Student: The target is an anti-sigma factor antagonist from a Solirubrobacterales bacterium, and the starting binder is an antibody Fv.
Target sequence: MQCAATPLRIETVERGGSLVLVVEGELDIATSPALDEALVRARATNAPRIVVQLDGVSFIDSTGLHVLIKHTGATVGHARIHLTKGSPQTQRLFELSGAFDYLPFVVD
Starting design, VH then VL: VH: QVQLVQSGAEMKKPGSSVKVSCKASGGEETFFVFDWVRQAPGQGLEWMGGINTLFGKSKYAEKFQGRLTITADRATNTAYMELSSLRFEDTAIYYCARRDFLGIGGHTDFYWGQGTLVTVSS VL: DIVMTQSPLSLPVTPGEPASISCRSNQSAVNFFGFSLINWYLQRPGQSPQVLIYFADEREPGVPDRFSGSGSGTDFTLKISRVEAEDVGVYYCMQSLFGRFTFGPGTKVDIK

Predicted starting complex, target first:
């Protein structure tokens, strides 16, 4: 689907020893593959901490949430990926889905 | 739009087990949380446990740990509870409740089944 | 463990008058995201419970606007601006912190 209204943008920056994926736009079936690819690349680095900054994400559906689960579900004792809370709409989804109990949110 | 239909009433003897089903109709291909809540005659509501199908995890109230199992079958949109080692005080109406998320627009919908009477008597 | 209380436990009402039910938790019902995880349910005689309010103050679609929720922290209130005959039943508050539900004891609302 070609829609120019809200393309997903992902910027990778280094901040304070962390690799930060700054995500802006909507995470849906059309856009979530871009986040998946960005997380594959981020995991391939030696960065000791990866933060997915969701503050600019205005909408997430099930496909977007599955990408976050896929990359944060490893229990190998060295979980490197953390999520920010995101927008109020995203926080509402995370609460309703029970995500706080299972996803690695930044607590500070 | 979504309706939850539970299996029929059960008469059980002490020490046996009961399995109650809760089938969702009208809803498809979504992630949800099922919770089981019971109500003994003349008493209030008591949460027993639930299952989150997005994360594949169950939670149980401490009181029921060890004799309650909650499962879900996403292919049939059905949740189950099985309560073992039944006692007379397990006589109650057993309700399933479902919270849908990741729906259109990101809003939530809450549904309750009609209840299943389980009577434990000798 | 979380303990929920309700006041009053029995509430005789006159149709057309307001009603108010209090709910109190022994610990904050506010989660990591800042949501107040308090739901209000009505169970009419012989029926399954139905949700009225979630997140302390958000009305479920289809619930009349005479029902409203308020509060924060440990103290929450359900108000009915003008009671109707169909509003009789038992009202439960419930908190859902950590994906675990604790119901209050219920408030029985009857027409007097």
């Amino acid at each position: 689907m070609q829609c120019a209204a809200t393309p997903l943008r992902i910027e990778t920056v280094e901040r304070g020893g962390s690799l930060v994926l700054v995500v802006e736009g909507e995470l849906d079936i059309a856009t979530s593959p871009a986040l998946d690819e960005a997380l594959v690349r981020a995991r391939a680095t030696n960065a000791p901490r990866i933060v997915v900054q969701l503050d600019g994400v205005s909408f997430i559906d099930s496909t977007g949430l599955h990408v976050l689960i896929k990359h944060t579900g490893a229990t190998v004792g060295h979980a490197r990926i953390h999520l920010t809370k995101g927008s109020p709409q995203t926080q509402r989804l995370f609460e309703l889905s029970g995500a706080f109990d299972y996803l690695p949110f930044v607590v500070d | 739009q979504v309706q939850l239909v539970q299996s029929g009433a059960e008469m059980k003897k002490p020490g046996s087990s009961v399995k109650v089903s809760c089938k969702a109709s009208g809803g498809e291909e979504t992630f949800f949380v099922f919770d089981w809540v019971r109500q003994a005659p003349g008493q209030g509501l008591e949460w027993m446990g639930g299952i989150n199908t997005l994360f594949g995890k169950s939670k149980y109230a401490e009181k029921f740990q060890g004799r309650l199992t909650i499962t879900a079958d996403r292919a049939t949109n059905t949740a189950y509870m099985e309560l073992s080692s039944l006692r007379f005080e397990d006589t109650a109406i057993y309700y399933c409740a479902r919270r849908d998320f990741l729906g259109i627009g990101g809003h939530t919908d809450f549904y309750w089944g009609q209840g299943t009477l389980v009577t434990v008597s000798s | 463990d979380i303990v929920m209380t309700q006041s009053p436990l029995s509430l005789p009402v006159t149709p057309g008058e307001p009603a108010s039910i209090s709910c109190r938790s022994n610990q904050s019902a506010v989660n990591f995201f800042g949501f107040s995880l308090i739901n209000w349910y009505l169970q009419r005689p012989g029926q399954s419970p139905q949700v009225l309010i979630y997140f302390a103050d958000e009305r479920e679609p289809g619930v009349p606007d005479r029902f409203s929720g308020s509060g924060s922290g440990t103290d929450f209130t359900l108000k009915i601006s003008r009671v109707e005959a169909e509003d009789v039943g038992v009202y439960y508050c419930m908190q859902s912190l950590f994906g675990r539900f604790t119901f209050g004891p219920g408030t029985k609302v009857d027409i007097k």
How does this design sit on the target?

Tutor: Residue numbers run sequentially along each chain. In the model, both chains grip the target's C-terminal helix and the loops beside it. VH Phe55 and Leu54 lie on a greasy patch around target Ile69, VH Lys59 forms a salt bridge with target Asp101, and the side chains of VH Asn52 and Arg99 hydrogen-bond to the backbone of target Ser97 and Leu96. On the other side, VL Phe32, Phe33 and Phe35 line the surface from target Lys85 to Phe100, and VL Asn31 hydrogen-bonds to target Glu95. The structures are computed, and every ranking is a prediction drawn from a modelled interface score, not a measurement.

Student: The first round changes three CDR-L1 residues together: VL Asn31Ile, Phe32Asn and Leu37Tyr. What happens?

Tutor: The trio underperforms in silico by a wide margin, so the starting design remains the incumbent. Before, Asn31 bonds to target Glu95, Leu37 rests against the same residue, and Phe32 covers target Lys85, Phe100, Phe105 and Val107. Afterwards the model gives no trustworthy placement, so new contacts can't be read. Swapping polar for greasy at 31 and greasy for polar at 32 probably mismatches both spots, but no single mutation can be blamed.

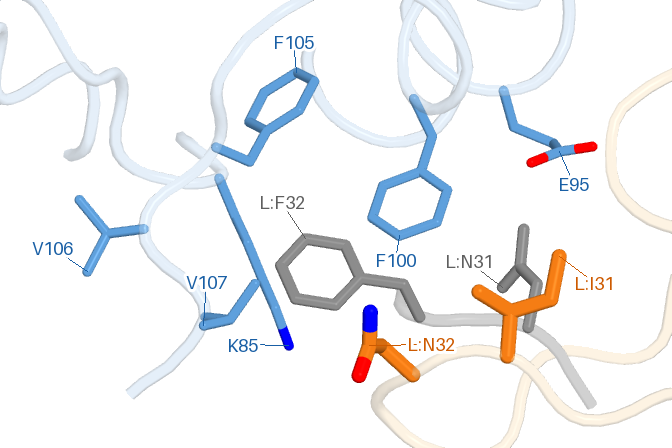
VL Asn31Ile and Phe32Asn laid onto the earlier design's pose, with the old side chains gray, the new ones orange and target residues including Glu95, Lys85 and Phe100 blue. Dashes in these pictures mark polar contacts in a single prediction; the description keeps to bonds found in a majority of the models.

Student: Next is a single mutation in CDR-H3, VH Arg99Pro. How does it compare with the incumbent?

Tutor: It is far inferior by the score, and the incumbent stays. Arg99 starts with a side-chain hydrogen bond to the backbone of target Leu96. Proline has no polar side chain to replace it, and its rigid ring may also disturb the loop. The model finds no reliable pose for the variant.

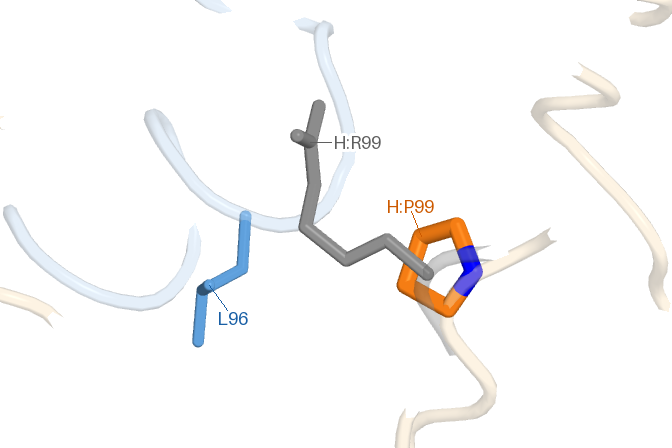
VH Arg99Pro beside target Leu96.

Student: What if position 99 becomes methionine instead, with two other mutations: VH Arg99Met, VH Phe101Gln and VL Phe35Lys?

Tutor: Binding is predicted to diminish sharply, and the incumbent is unchanged. Arg99 loses its polar group again, Phe101 had covered target Leu96 and Ser97, and Phe35 had lain over target Gln91, Arg92 and Glu95. Lysine at 35 would bring positive charge close to target Arg92, a likely clash of like charges. The pose is again unreliable, and the three effects can't be separated.

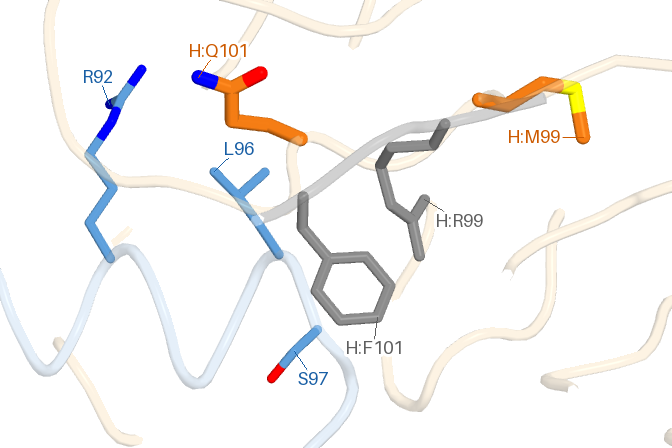
VH Arg99Met and Phe101Gln laid onto the earlier design's pose, near target Arg92, Leu96 and Ser97.

Student: The next round stays in VH: Phe55Val and Lys59Asn in CDR-H2, with Leu102Tyr in CDR-H3. Where does that land?

Tutor: It lands level with the incumbent, which is kept. Val55 still touches target Ile69 and Tyr102 but gives up Ala99 and Leu103, as a smaller side chain might. Asn59 loses the salt bridge with target Asp101, and Tyr102 only grazes target Leu93. Meanwhile VH Ile104 gains contact with target Ile60 and Gln89, which may offset those losses.

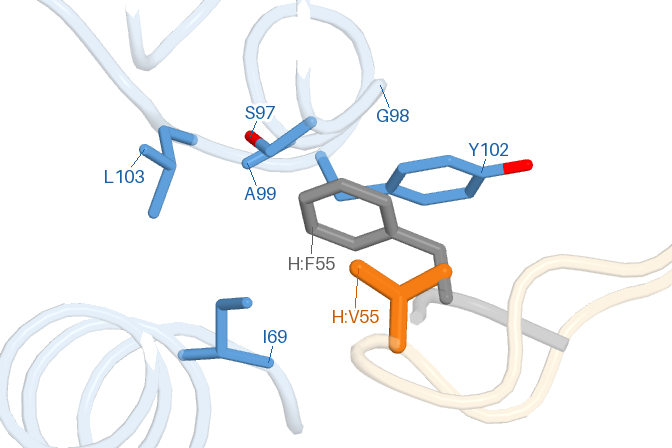
VH Phe55Val against target Ile69, Ala99, Tyr102 and Leu103.

Student: Now VL Asn31 is changed alone, to phenylalanine: Asn31Phe. Does the incumbent hold?

Tutor: It holds, because the modelled interaction gets much weaker. Asn31 had hydrogen-bonded to target Glu95. Phenylalanine can't replace that bond with its side chain, and its bulky, greasy ring probably suits a spot beside an acid poorly. No dependable pose emerges.

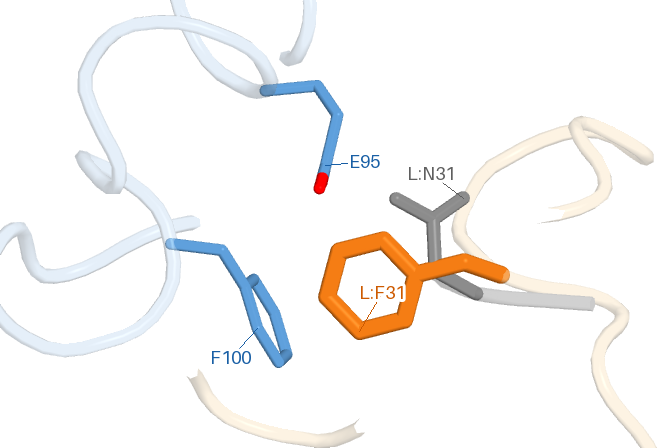
VL Asn31Phe laid onto the earlier design's pose, with target Glu95 and Phe100.

Student: Another mixed round: VH Leu54Ser, VH Leu102Phe and VL Phe98Ile. What does the prediction say?

Tutor: This combination is plainly inferior by the score, and the incumbent remains. Ser54 loses the contact Leu54 made with target Ile69, and Phe102 loses hold of target Ser62, Leu65 and Leu93. VL position 98 only brushes target Asp101 either way. A small polar serine is probably a poor match for greasy Ile69, though the round doesn't isolate it.

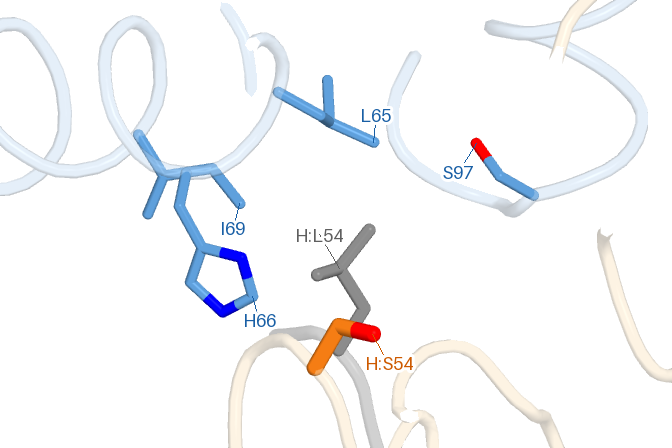
VH Leu54Ser near target Leu65, His66, Ile69 and Ser97.

Student: In CDR-H1, VH Phe31 sits against target Ser62 and His66. What does a larger aromatic do there, Phe31Trp?

Tutor: It makes no real difference in silico, so the incumbent stays. Trp31 trades target His66 for Asp61 and Leu65 while keeping Ser62. VH Ile104 gains contacts with target Ile60 and Gln89, but VH Thr108 and two VL phenylalanines lose some of theirs. The gains and losses may roughly cancel.

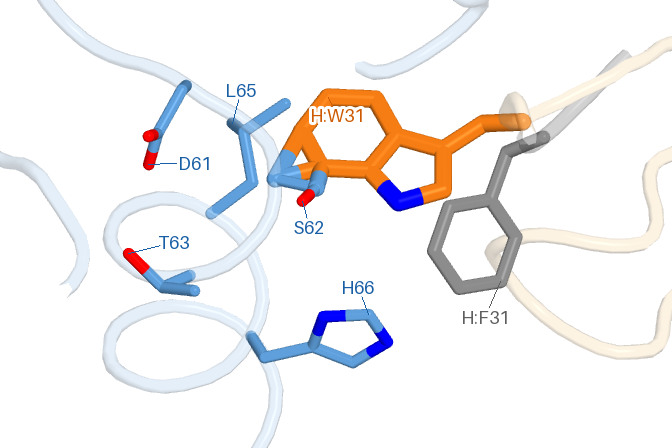
VH Phe31Trp with target Asp61, Ser62, Leu65 and His66.

Student: And a smaller, more polar ring at the same position, Phe31His?

Tutor: This outperforms the incumbent in silico and replaces it. His31 keeps target His66 but leaves Ser62, while VH Ile104 now touches target Ile60, Gln89 and Leu93. The contacts don't fully explain the gain, since tryptophan also brought Ile104 closer without improving the ranking. Reduced bulk and greasiness at this spot may help.

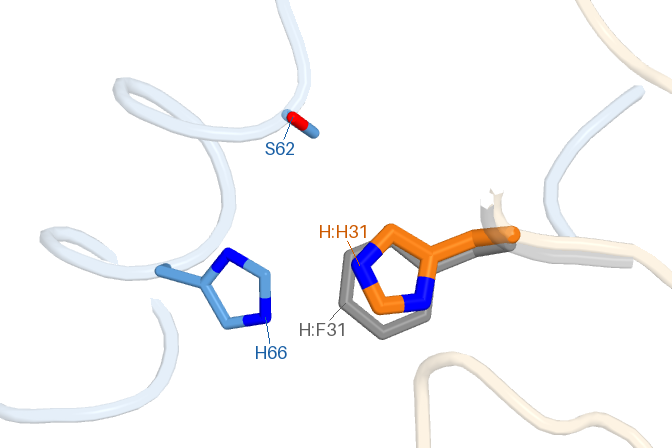
VH Phe31His with target Ser62 and His66.

Student: With His31 in place, the next mutation is VL Phe33Pro in CDR-L1. What follows?

Tutor: The ranking barely moves, so the His31 design stays the incumbent. Phe33 had spread across target Lys85, Gln91, Phe94, Glu95, Phe100 and Phe105, while the smaller Pro33 keeps only Phe100. VH Ile104 also loses contacts, though VH Phe55 reaches target Gly98 and VH Leu102 reaches Ser62. Apparently that broad aromatic contact isn't essential here.

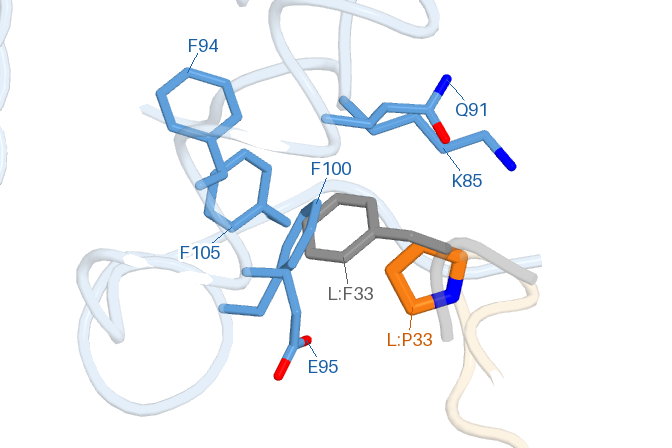
VL Phe33Pro with target Lys85, Gln91, Glu95 and Phe100.

Student: Two positions along, VL Phe35Asp puts an acid near target Arg92. Does that charge help?

Tutor: No, binding is predicted to diminish greatly, and the incumbent stands. Phe35 had covered target Gln91, Arg92 and Glu95. Aspartate lacks that greasy surface and places negative charge near Glu95 as well as Arg92, so repulsion may cancel any attraction. The model can't settle on a pose.

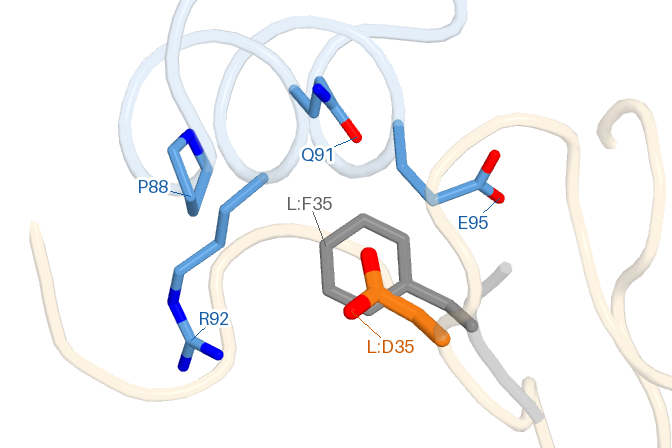
VL Phe35Asp laid onto the earlier design's pose, with target Pro88, Gln91, Arg92 and Glu95.

Student: Back in CDR-H2, how does VH Asn52Asp fare, given that the two side chains are nearly the same size?

Tutor: It is far inferior by the score, so the incumbent is retained. Asn52's side chain had hydrogen-bonded to the backbone of target Ser97. Asp52 loses that bond and merely skims target Tyr102. Similar size evidently isn't enough; the likely difference is charge replacing a neutral amide.

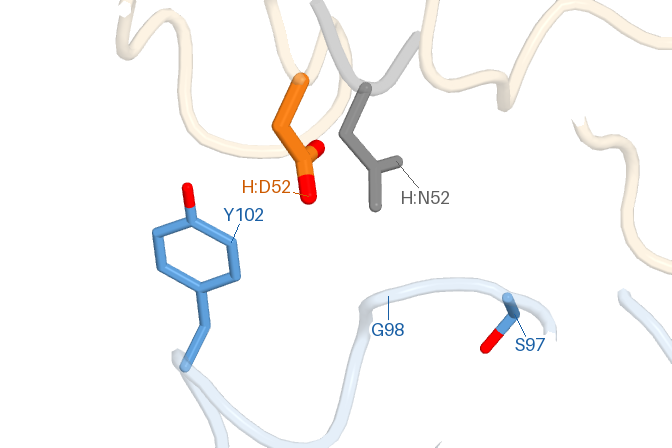
VH Asn52Asp with target Ser97, Gly98 and Tyr102.

Student: What about a greasy replacement for a nearby lysine, VH Lys57Ile?

Tutor: The modelled interaction gets weaker, and the incumbent survives. Ile57 still touches target Tyr102, as Lys57 did, so the direct contact doesn't explain the drop. Nearby, VH Phe55 loses target Leu103 and VL Phe32 loses its backbone hydrogen bond to target Lys85. Losing the lysine's positive charge may also matter.

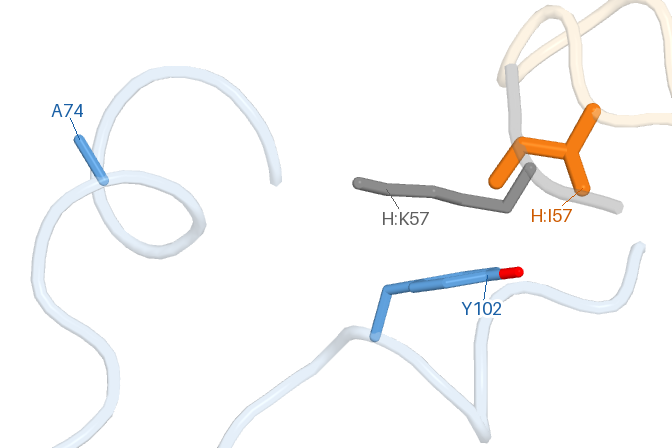
VH Lys57Ile with target Ala74 and Tyr102.

Student: The following round joins VH Asn52Arg, VH Ile104Ser and VL Phe33Lys. How does the set rank?

Tutor: It underperforms by a large margin, leaving the incumbent in place. Arg52 loses the bond to target Ser97's backbone. Ser104 leaves target Phe59 but gains hydrogen bonds with Ile60, so new polar contacts don't rescue the set. Lys33 keeps target Lys85 and Phe100 but drops the rest, and two lysines close together probably repel. The blame can't be divided.

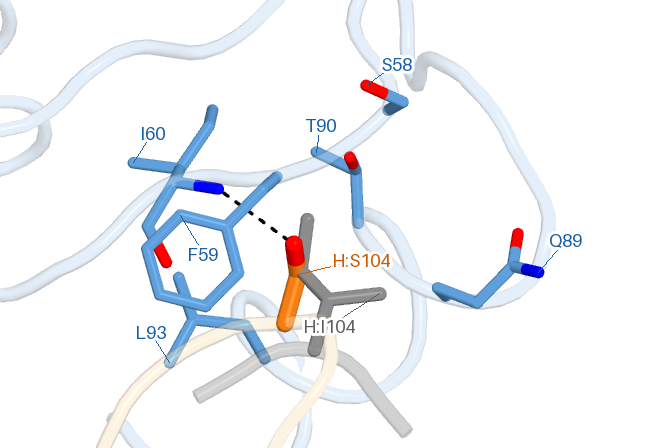
VH Ile104Ser with target Phe59, Ile60, Gln89, Thr90 and Leu93.

Student: Proline now returns at VL 33, with two companions: Phe33Pro, Phe35Trp and Glu58Gln. What is the verdict?

Tutor: Together they are predicted to boost binding, and this becomes the incumbent. Pro33 touches target Lys85, Gln91 and Phe100. Trp35 lies over target Pro88, Gln91 and Arg92 and adds a hydrogen bond to Gln91, while Gln58 gives up a salt bridge with Arg92. Phe33Pro alone had made no difference, so the gain probably needs one or both companions. Tryptophan's larger aromatic surface is a plausible contributor, not a proven one.

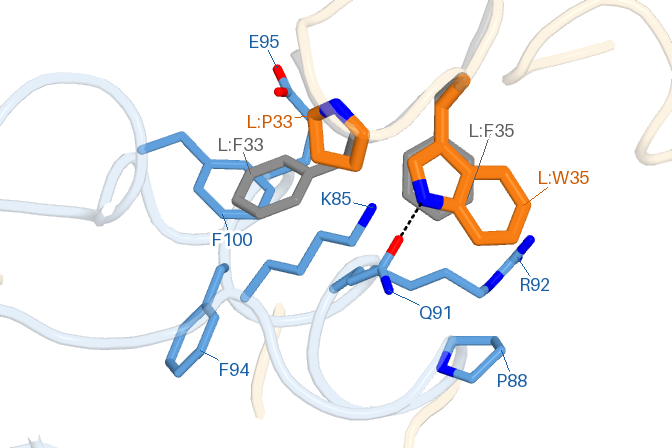
VL Phe33Pro and Phe35Trp with target Lys85, Pro88, Gln91, Arg92 and Phe100.

Student: VH Asn52 comes up again, this time as Asn52Thr, which is smaller but still polar and uncharged. Is that enough?

Tutor: It isn't; the variant ranks far below the incumbent, which carries on. Thr52 loses the hydrogen bond to the backbone of target Ser97 and only skims that residue. Its shorter side chain probably can't do asparagine's job, even without a charge.

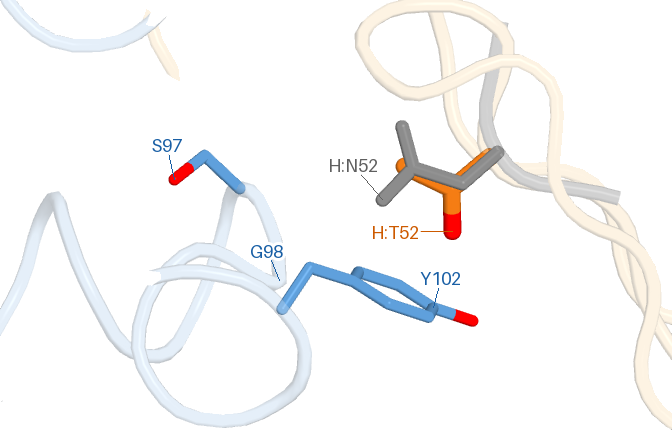
VH Asn52Thr with target Ser97, Gly98 and Tyr102.

Student: Next come VH His31Tyr, VH Lys59Leu and VL Pro33Tyr. How do they do as a group?

Tutor: As a group they are inferior by the score, and the incumbent keeps its place. Tyr31 only grazes target His66. Leu59 can't form a salt bridge, so the link to target Asp101 goes. Tyr33 gains target Phe105 but loses Gln91, and neighbouring VL Phe32 loses Phe100 and Phe105. Loss of the lysine's charge is a reasonable suspect, but the round doesn't single it out.

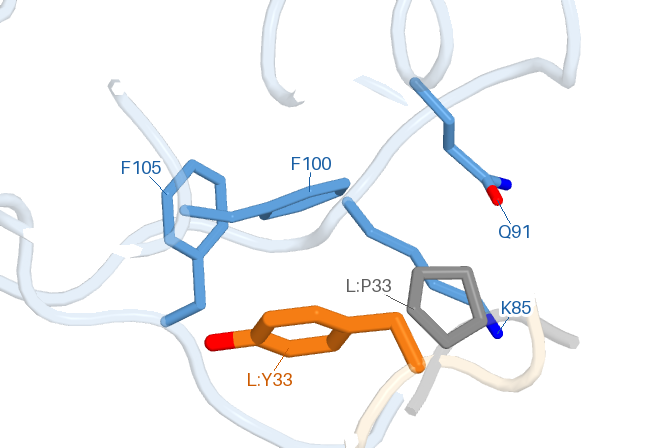
VL Pro33Tyr with target Lys85, Gln91, Phe100 and Phe105.

Student: Then a framework position, VL Tyr54Pro. In the current incumbent, Tyr54 only grazes target Arg92. What does proline do?

Tutor: It outperforms the incumbent and takes over. Pro54 also just grazes Arg92, so its own contacts don't explain the gain. Elsewhere, VH Asp109 forms a salt bridge with target Arg92, VH Phe101 reaches Leu65 and VH Leu102 reaches Asp61, while VH His31 and Thr108 lose contacts. Removing the bulky tyrosine may let the interface resettle, but that is only an inference.

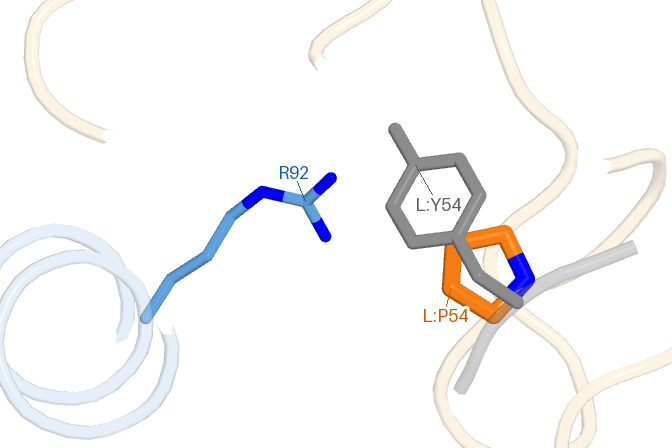
VL Tyr54Pro with target Arg92.

Student: So which design is the overall best?

Tutor: That last one. It carries VH Phe31His with VL Phe33Pro, Phe35Trp, Tyr54Pro and Glu58Gln, and it is predicted to be far superior to the starting design.
Final design, VH then VL: VH: QVQLVQSGAEMKKPGSSVKVSCKASGGEETHFVFDWVRQAPGQGLEWMGGINTLFGKSKYAEKFQGRLTITADRATNTAYMELSSLRFEDTAIYYCARRDFLGIGGHTDFYWGQGTLVTVSS VL: DIVMTQSPLSLPVTPGEPASISCRSNQSAVNFPGWSLINWYLQRPGQSPQVLIPFADQREPGVPDRFSGSGSGTDFTLKISRVEAEDVGVYYCMQSLFGRFTFGPGTKVDIK

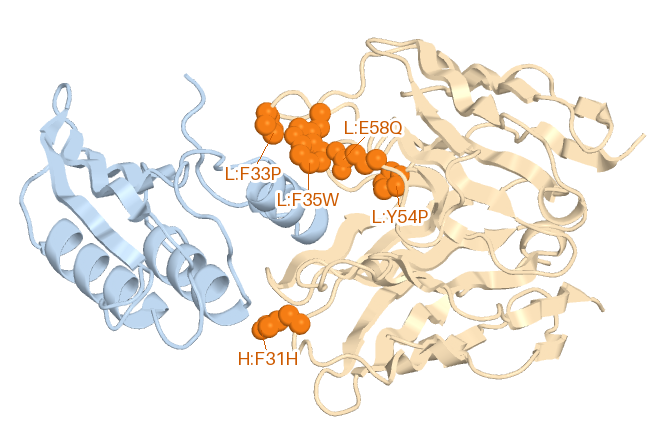
The whole final complex, with the target pale blue, the binder pale orange and the side chains that differ from the start as orange spheres.

Student: What does this target want from a binder?

Tutor: The predictions most clearly favor asparagine at VH 52, bonded to the backbone of target Ser97: aspartate and threonine each fail badly alone, and arginine fails in a group. They also favor asparagine at VL 31, facing target Glu95, over a greasy side chain.

At VL 35, favor a broad aromatic over target Gln91 and Arg92. Aspartate fails there alone and lysine fails in company, while tryptophan appears in a winning group. Acids can still pair with Arg92 from elsewhere, as VH Asp109 and VL Glu60 do in the final model.

Keep VH Lys57, and keep greasy side chains at VH 54 and 55 near target Ile69, though the evidence for those two comes from grouped mutations. VH Lys59 pairs with target Asp101, but one group without it held level, so its weight is uncertain. Avoid proline at VH 99; arginine is favored there, although the final model lists no contact for it, so its role may be indirect.

Some places reward less bulk: histidine at VH 31 and proline at VL 54 are favored, and proline at VL 33 is at least tolerated. Covering more surface isn't always better; the predictions reward matching each spot's charge, size and polarity.